Designing a minibinder for a macro domain-containing protein from Arsenophonus apicola

Target sequence, possibly one domain of the full protein: MHKRIMMKKGDIIHLPVDAIVNAARASLRPGGGVSGAIHRAAGPKLKKLCQQQRHQQGSCQTGRAVITDAGNLPSRKVIHAVGPVWWWGWRATLKQSQLACAYQNSLLLAVEHGLQTIAFPAISTGHYHFPRVLAARIAITTVRDFLKSNHVISQVIFVCFKEKDAAIYRAALDFYLIGENDL

Starting binder, 65 residues: DEKFIDADDLLDLVMMMTKDYMKAHDPNDPKMIALMAKLEKIYNAGTADKKIVTALYKEFKELIQ

Structure prediction before any mutation:
Amino acid sequence: MHKRIMMKKGDIIHLPVDAIVNAARASLRPGGGVSGAIHRAAGPKLKKLCQQQRHQQGSCQTGRAVITDAGNLPSRKVIHAVGPVWWWGWRATLKQSQLACAYQNSLLLAVEHGLQTIAFPAISTGHYHFPRVLAARIAITTVRDFLKSNHVISQVIFVCFKEKDAAIYRAALDFYLIGENDL
Amino acid sequence: DEKFIDADDLLDLVMMMTKDYMKAHDPNDPKMIALMAKLEKIYNAGTADKKIVTALYKEFKELIQ
């Protein structure tokens, strides 16, 4: 049993963690799926914070992340991470690296802001079409490797809305965390 | 858990796990090579049967125990 990495089936908007991660667009404008749910639950203050971020820093490039306050969400912060769009395996190595970077940069922002508990949705597997099994492997192994060298983050939660995705994450966590007794 | 994963996703999962396991332990394990050959045959045929893929997933899990 692992204490620092877990998954939950549910809705990320209810988690009272230090930060939830939004599967964001480069423009930081509200979208569909989990991004839409986060913006609706956070209220209009989140949209204003994203507008301010966009005016000050421009769009958020693929593989990068930015941080805002969370509006009406129970979390302290929202980390807006931009994953790649999957094009039928076109440039698959780059896309895999960009997805890993989205997770890495989210965790680095969390550490930089003194945040210890972080929840991730599935990034890039909705409208961005990243193959969900490959995305799960990248998410899990990237977080695993980060936590092995960083002891400030006390917990990462993968939040899966649908049972199908939860089943994939449970199977992948069970396999990819074999031998990781300190996590 | 595998009952909630469709046949195509489960095939992807087992193939990916088998490749990663072989790389980390023994790329020449004859039982893993045989398992991978069965998985590749299903993948190349383009028709993943849920019952067959589930059985291969269970075989994989037994082999790594």

The site is mostly helical. The target offers hydrophobic surface at V133, A167, I168, A171, F175 and Y176, alongside charged R132, R137, E163 and K164. From the binder's first helix, D12, L13 and M16 rest against V133, M17 and Y21 meet F175, D9 pairs with R132 and K164, and D20 pairs with R137. The binder's opening loop lies along E163 to R170, and its third helix brings F60 and I64 to F175.

Every structure, gain, loss and tie described here is computed rather than measured. Each mutant is made from, and compared with, the best design so far, called the reference. Mutations always name binder residues.

1. Q: Would L13→W + M16→V + F60→M be a gain or a loss for binding? A: A large predicted loss, so the starting design remains the reference. L13 and M16 share the target's V133, M16 also reaches L134, R137 and Y176, and F60 meets F175. The mutant cannot be placed reliably. Tryptophan may crowd the interface, while valine may be too short to replace methionine.

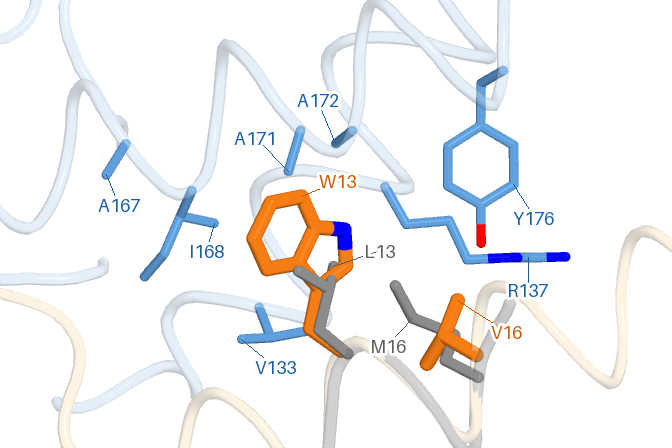
M16→V and L13→W overlaid on the earlier pose near target V133, R137 and Y176, with old side chains gray, new ones orange and target residues blue. These views use one predicted model apiece and draw its polar contacts as dashes; some don't hold up in repeat predictions, and the text doesn't count them.

2. Q: True or false: F4→K + M17→L + N44→K strengthens binding. A: True, predicted binding improves, and this becomes the reference. K4 lies against the target's E163 as phenylalanine did, now with a complementary charge. L17 keeps F175 and Y176 but gives up A171, and position 44 makes no lasting contact. Elsewhere, D9 lets go of V133 and M16 of L134. The charge match may help, though no mutation is tested alone.

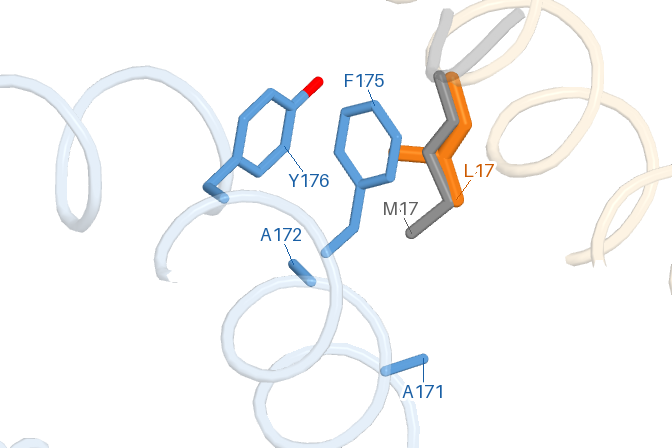
M17→L beside target A171, F175 and Y176.

3. Q: Does D1→Q + D9→Y + D12→M + M16→Y improve complementarity at the interface? A: No, modelled binding worsens sharply, and the reference stands. No dependable pose emerges. Tyrosine cannot reproduce D9's salt bridge to the target's R132, and bulkier residues at 12 and 16 may crowd V133.

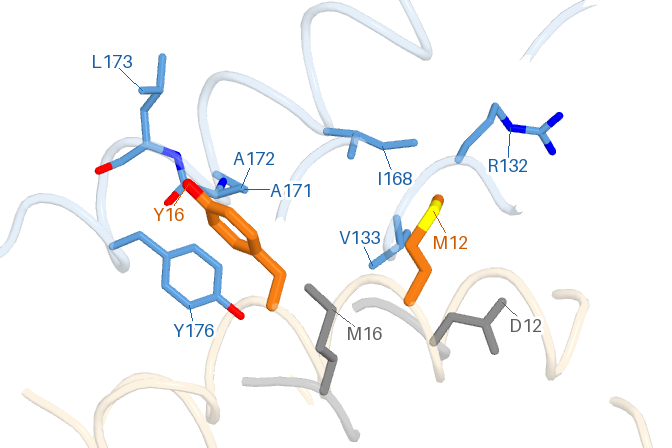
M16→Y and D12→M overlaid on the earlier pose near target R132, V133 and Y176.

4. Q: Is D1→E + L13→N + L17→M + Y21→F a gain or a loss? A: A large computed loss, with no trustworthy pose, so it is dropped. Positions 17 and 21, both on the target's F175 in the reference, stay hydrophobic. The likelier culprit is polar asparagine replacing the leucine against V133.

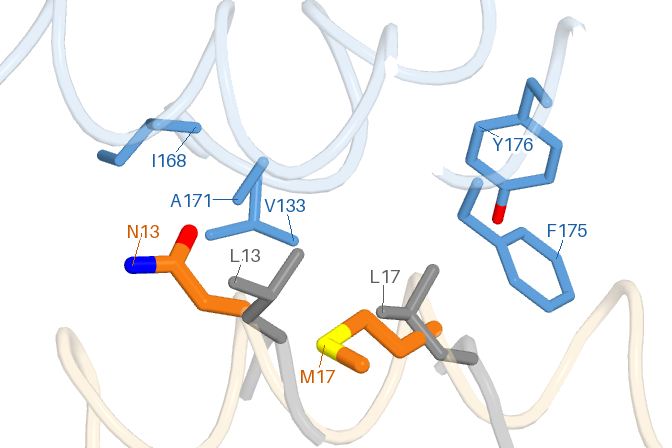
L17→M and L13→N overlaid on the earlier pose near target V133, F175 and Y176.

5. Q: True or false: D6→E + E40→T + K44→N + K58→R strengthens binding. A: False; predicted binding is essentially unchanged, and the reference stays. D6 by now only grazes the target's R132, and E6 finds no steady partner here. The other three positions have none before or after, which fits the tie.

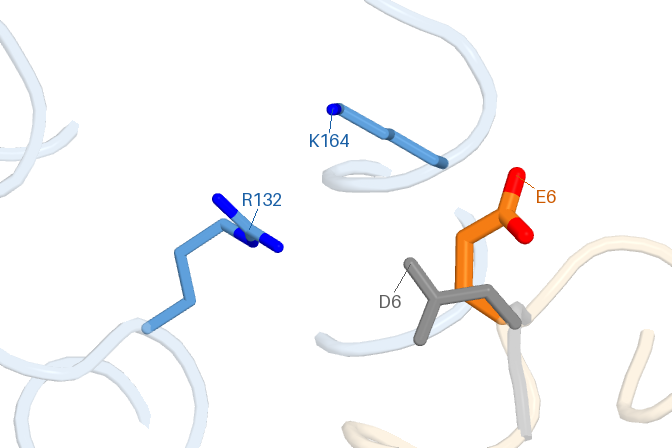
D6→E with target R132 and K164.

6. Q: Does D1→Q + I5→F + D20→S + Y21→M improve the fit? A: No, binding is expected to be far weaker, and nothing is kept. In the reference, I5 covers the target's A167 and I168, Y21 meets F175, and D20 forms a salt bridge to R137 and a hydrogen bond to Y176. The mutant sits differently, with none of its new residues holding the target. Serine's lack of charge and reach may contribute.

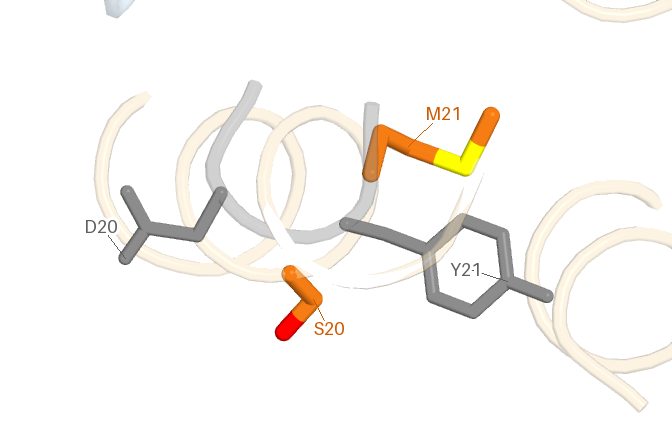
D20→S and Y21→M, with the old binder laid onto the new pose and no target residue near enough to draw.

7. Q: Would L13→N + M16→Q + D20→G be a gain or a loss? A: A large predicted loss, leaving the reference in place. Two hydrophobic partners of the target's V133 turn polar, and glycine removes the carboxylate that held R137 and Y176. Glycine may also loosen the helix, but without a reliable pose these causes remain inferences.

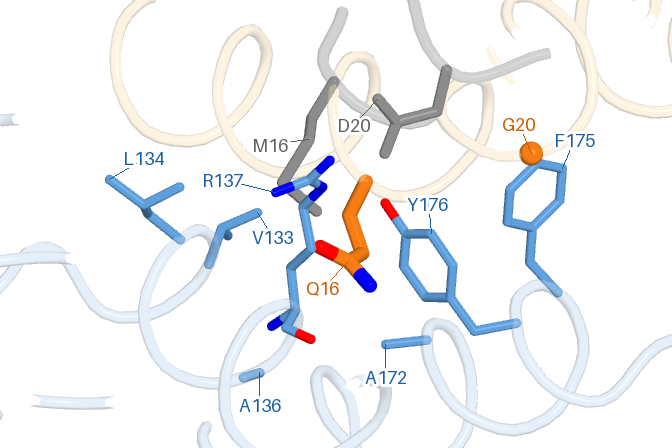
M16→Q and D20→G overlaid on the earlier pose near target V133, R137 and Y176.

8. Q: True or false: I5→V + D12→N + L13→E + F60→I strengthens binding. A: False; modelled binding gets much weaker, the placement is uncertain, and the mutant is discarded. Glutamate would put a charge against the target's nonpolar V133. Smaller residues at 5 and 60 could also thin the packing on A167, I168 and F175.

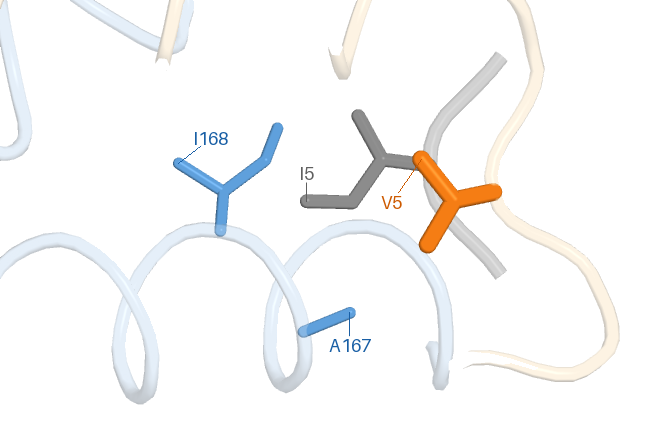
I5→V overlaid on the earlier pose beside target A167 and I168.

9. Q: Does D6→E + E40→T + K41→A + E62→T improve complementarity? A: Yes, computed binding improves, and all four mutations carry forward. Where D6 brushed the target's R132, the longer E6 forms a salt bridge with K164. The other positions stay off the interface. Mutant 5 also had E6 and T40, with neither bridge nor gain, so the surrounding mutations seem to matter.

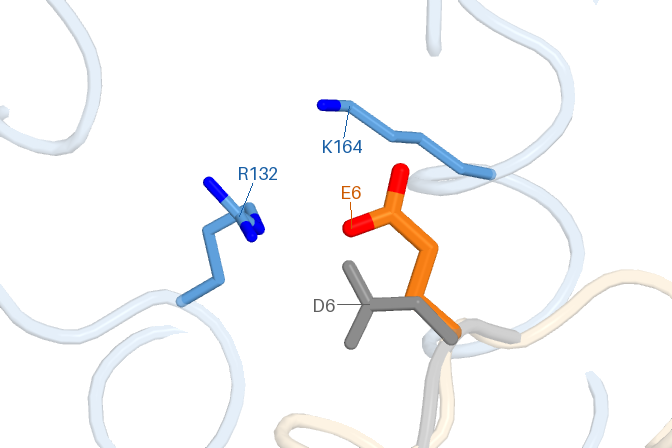
D6→E beside target R132 and K164.

10. Q: Is I5→V + D12→K + M16→V + D49→N a gain or a loss? A: A large predicted loss, so the reference holds. V5 loses the target's A167 and I168, and neighbouring K4 comes off E163. V16 keeps V133 but no longer reaches R137 or Y176, suggesting both valines are too short. K12 only skims V133, where D12 packed, and its charge may be unwelcome near R132. Position 49 stays uninvolved.

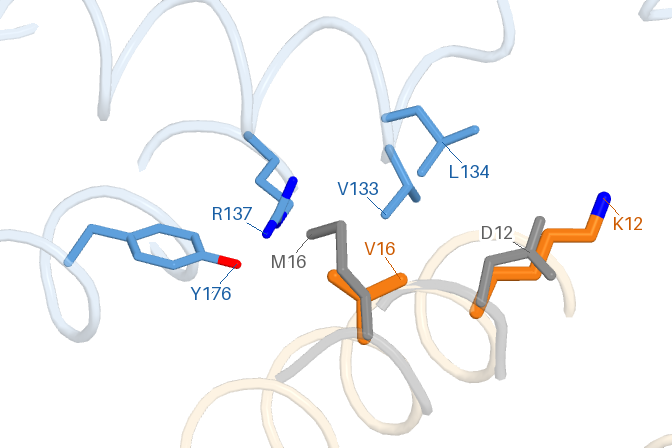
M16→V and D12→K with target V133, L134, R137 and Y176.

11. Q: True or false: M16→L + Y57→Q strengthens binding. A: False; expected binding falls steeply, with no credible pose, and neither mutation is kept. M16 spans the target's V133, R137 and Y176, whereas Y57 only brushes A171. Branched leucine may not follow methionine's long, flexible path, although losing Y57 could also disturb the binder's fold.

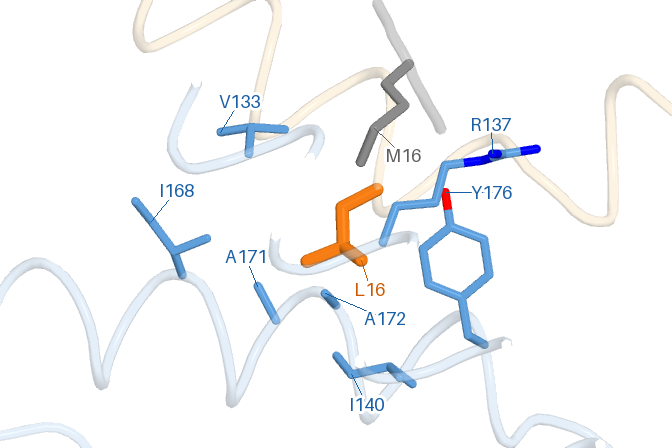
M16→L overlaid on the earlier pose near target V133, R137 and Y176.

12. Q: Does M16→S + D20→Y + Y21→P improve the fit? A: No, predicted binding is far worse, and the reference is unchanged. The complex is too uncertain to read, but each mutation is suspect. Serine lacks M16's hydrophobic reach, tyrosine forfeits D20's salt bridge to the target's R137, and proline removes a ring from F175 while probably distorting the helix.

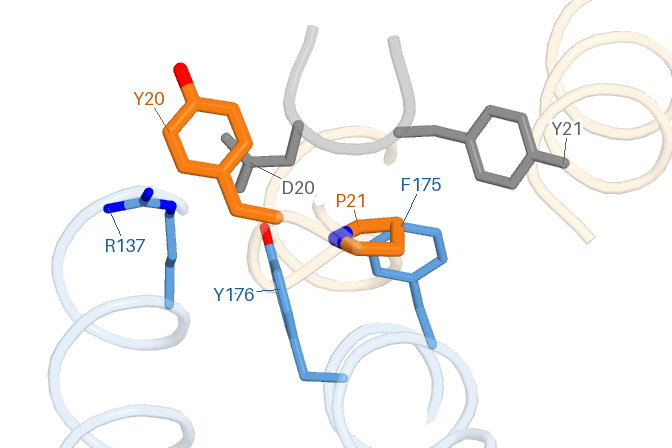
D20→Y and Y21→P overlaid on the earlier pose near target R137, F175 and Y176.

13. Q: Would E6→I + D9→L + I64→P be a gain or a loss? A: A large modelled loss, without a settled pose, so it is set aside. Hydrophobic residues cannot replace the salt bridges from E6 and D9 to the target's K164 and R132. Proline may also disrupt the helix end where I64 meets F175.

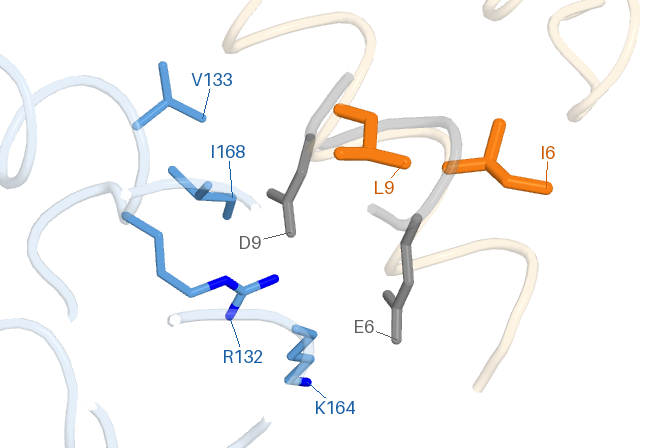
D9→L and E6→I overlaid on the earlier pose near target R132, K164 and I168.

14. Q: True or false: E6→D + D9→E + L13→N strengthens binding. A: False; computed binding is much weaker, the pose is doubtful, and the reference stays. Both acids keep their charge, though their new lengths may suit the target's K164 and R132 less well. As in mutants 4 and 7, asparagine takes a hydrophobic partner from V133, making it a recurring suspect.

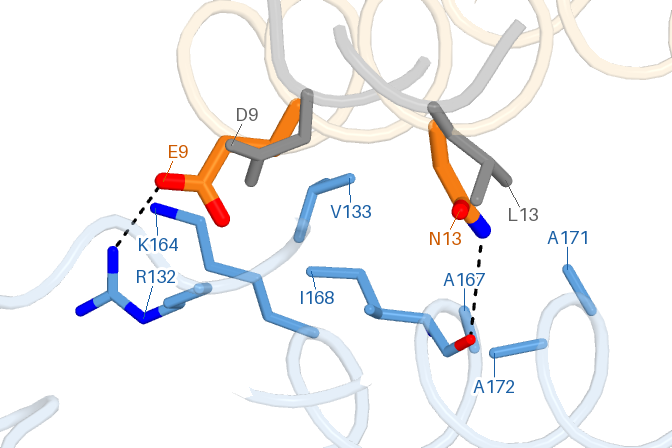
D9→E and L13→N with target R132, V133, K164 and I168.

15. Q: Does K4→E + L17→H improve complementarity? A: No, predicted binding worsens, and both are dropped. E4 still touches the target's E163, but the salt bridge K4 makes in the reference gives way to like charges. H17 keeps F175 and Y176 with a more polar side chain, which may suit those rings less well. Nearby, M16 loses Y176 and D20 picks up F175.

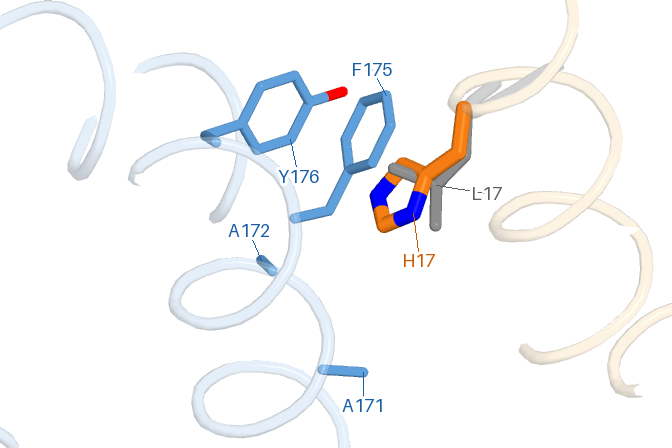
L17→H beside target A171, F175 and Y176.

16. Q: Is E2→V + D8→K a gain or a loss? A: A predicted gain, giving a new reference. E2 had no steady partner, while V2 lightly touches the target's A171. Position 8 stays off the target either way. So small a change in contacts does not really explain the improvement.

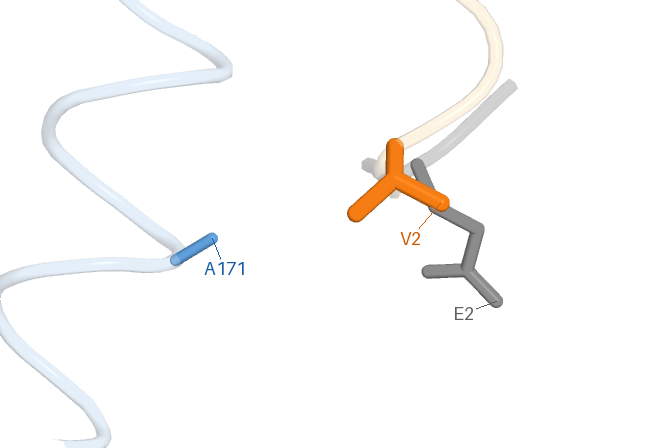
E2→V beside target A171.

The best design is mutant 16, predicted to bind far better than the start. It carries E2→V + F4→K + D6→E + D8→K + M17→L + E40→T + K41→A + N44→K + E62→T.

Final sequence: DVKKIEAKDLLDLVMMLTKDYMKAHDPNDPKMIALMAKLTAIYKAGTADKKIVTALYKEFKTLIQ

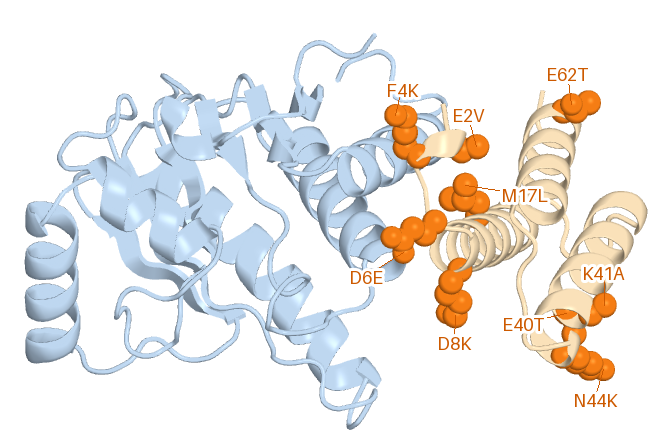
The whole final complex, with the target pale blue, the binder pale orange and side chains that differ from the start as orange spheres.

What does this target want? Since mutations always come in groups, individual preferences are inferred. The predictions favor a hydrophobic centre on the binder: L13 against the target's V133, a long, flexible M16 spanning V133, R137 and Y176, and I5 over A167 and I168. Binder L17, Y21, F60 and I64 supply aliphatic and aromatic surface around the target's F175.

Around that centre, they favor matched charges. Binder D9, D20 and E6 pair with target R132, R137 and K164 respectively, and D20 also hydrogen-bonds to Y176. Binder K4 and K61 face the target's acidic E163 and D174. The predictions argue against polar or oversized residues at 13, replacing M16 even with leucine, shortening I5, removing the acids at 9 and 20, placing an acid opposite E163, and putting proline in the contacting helices.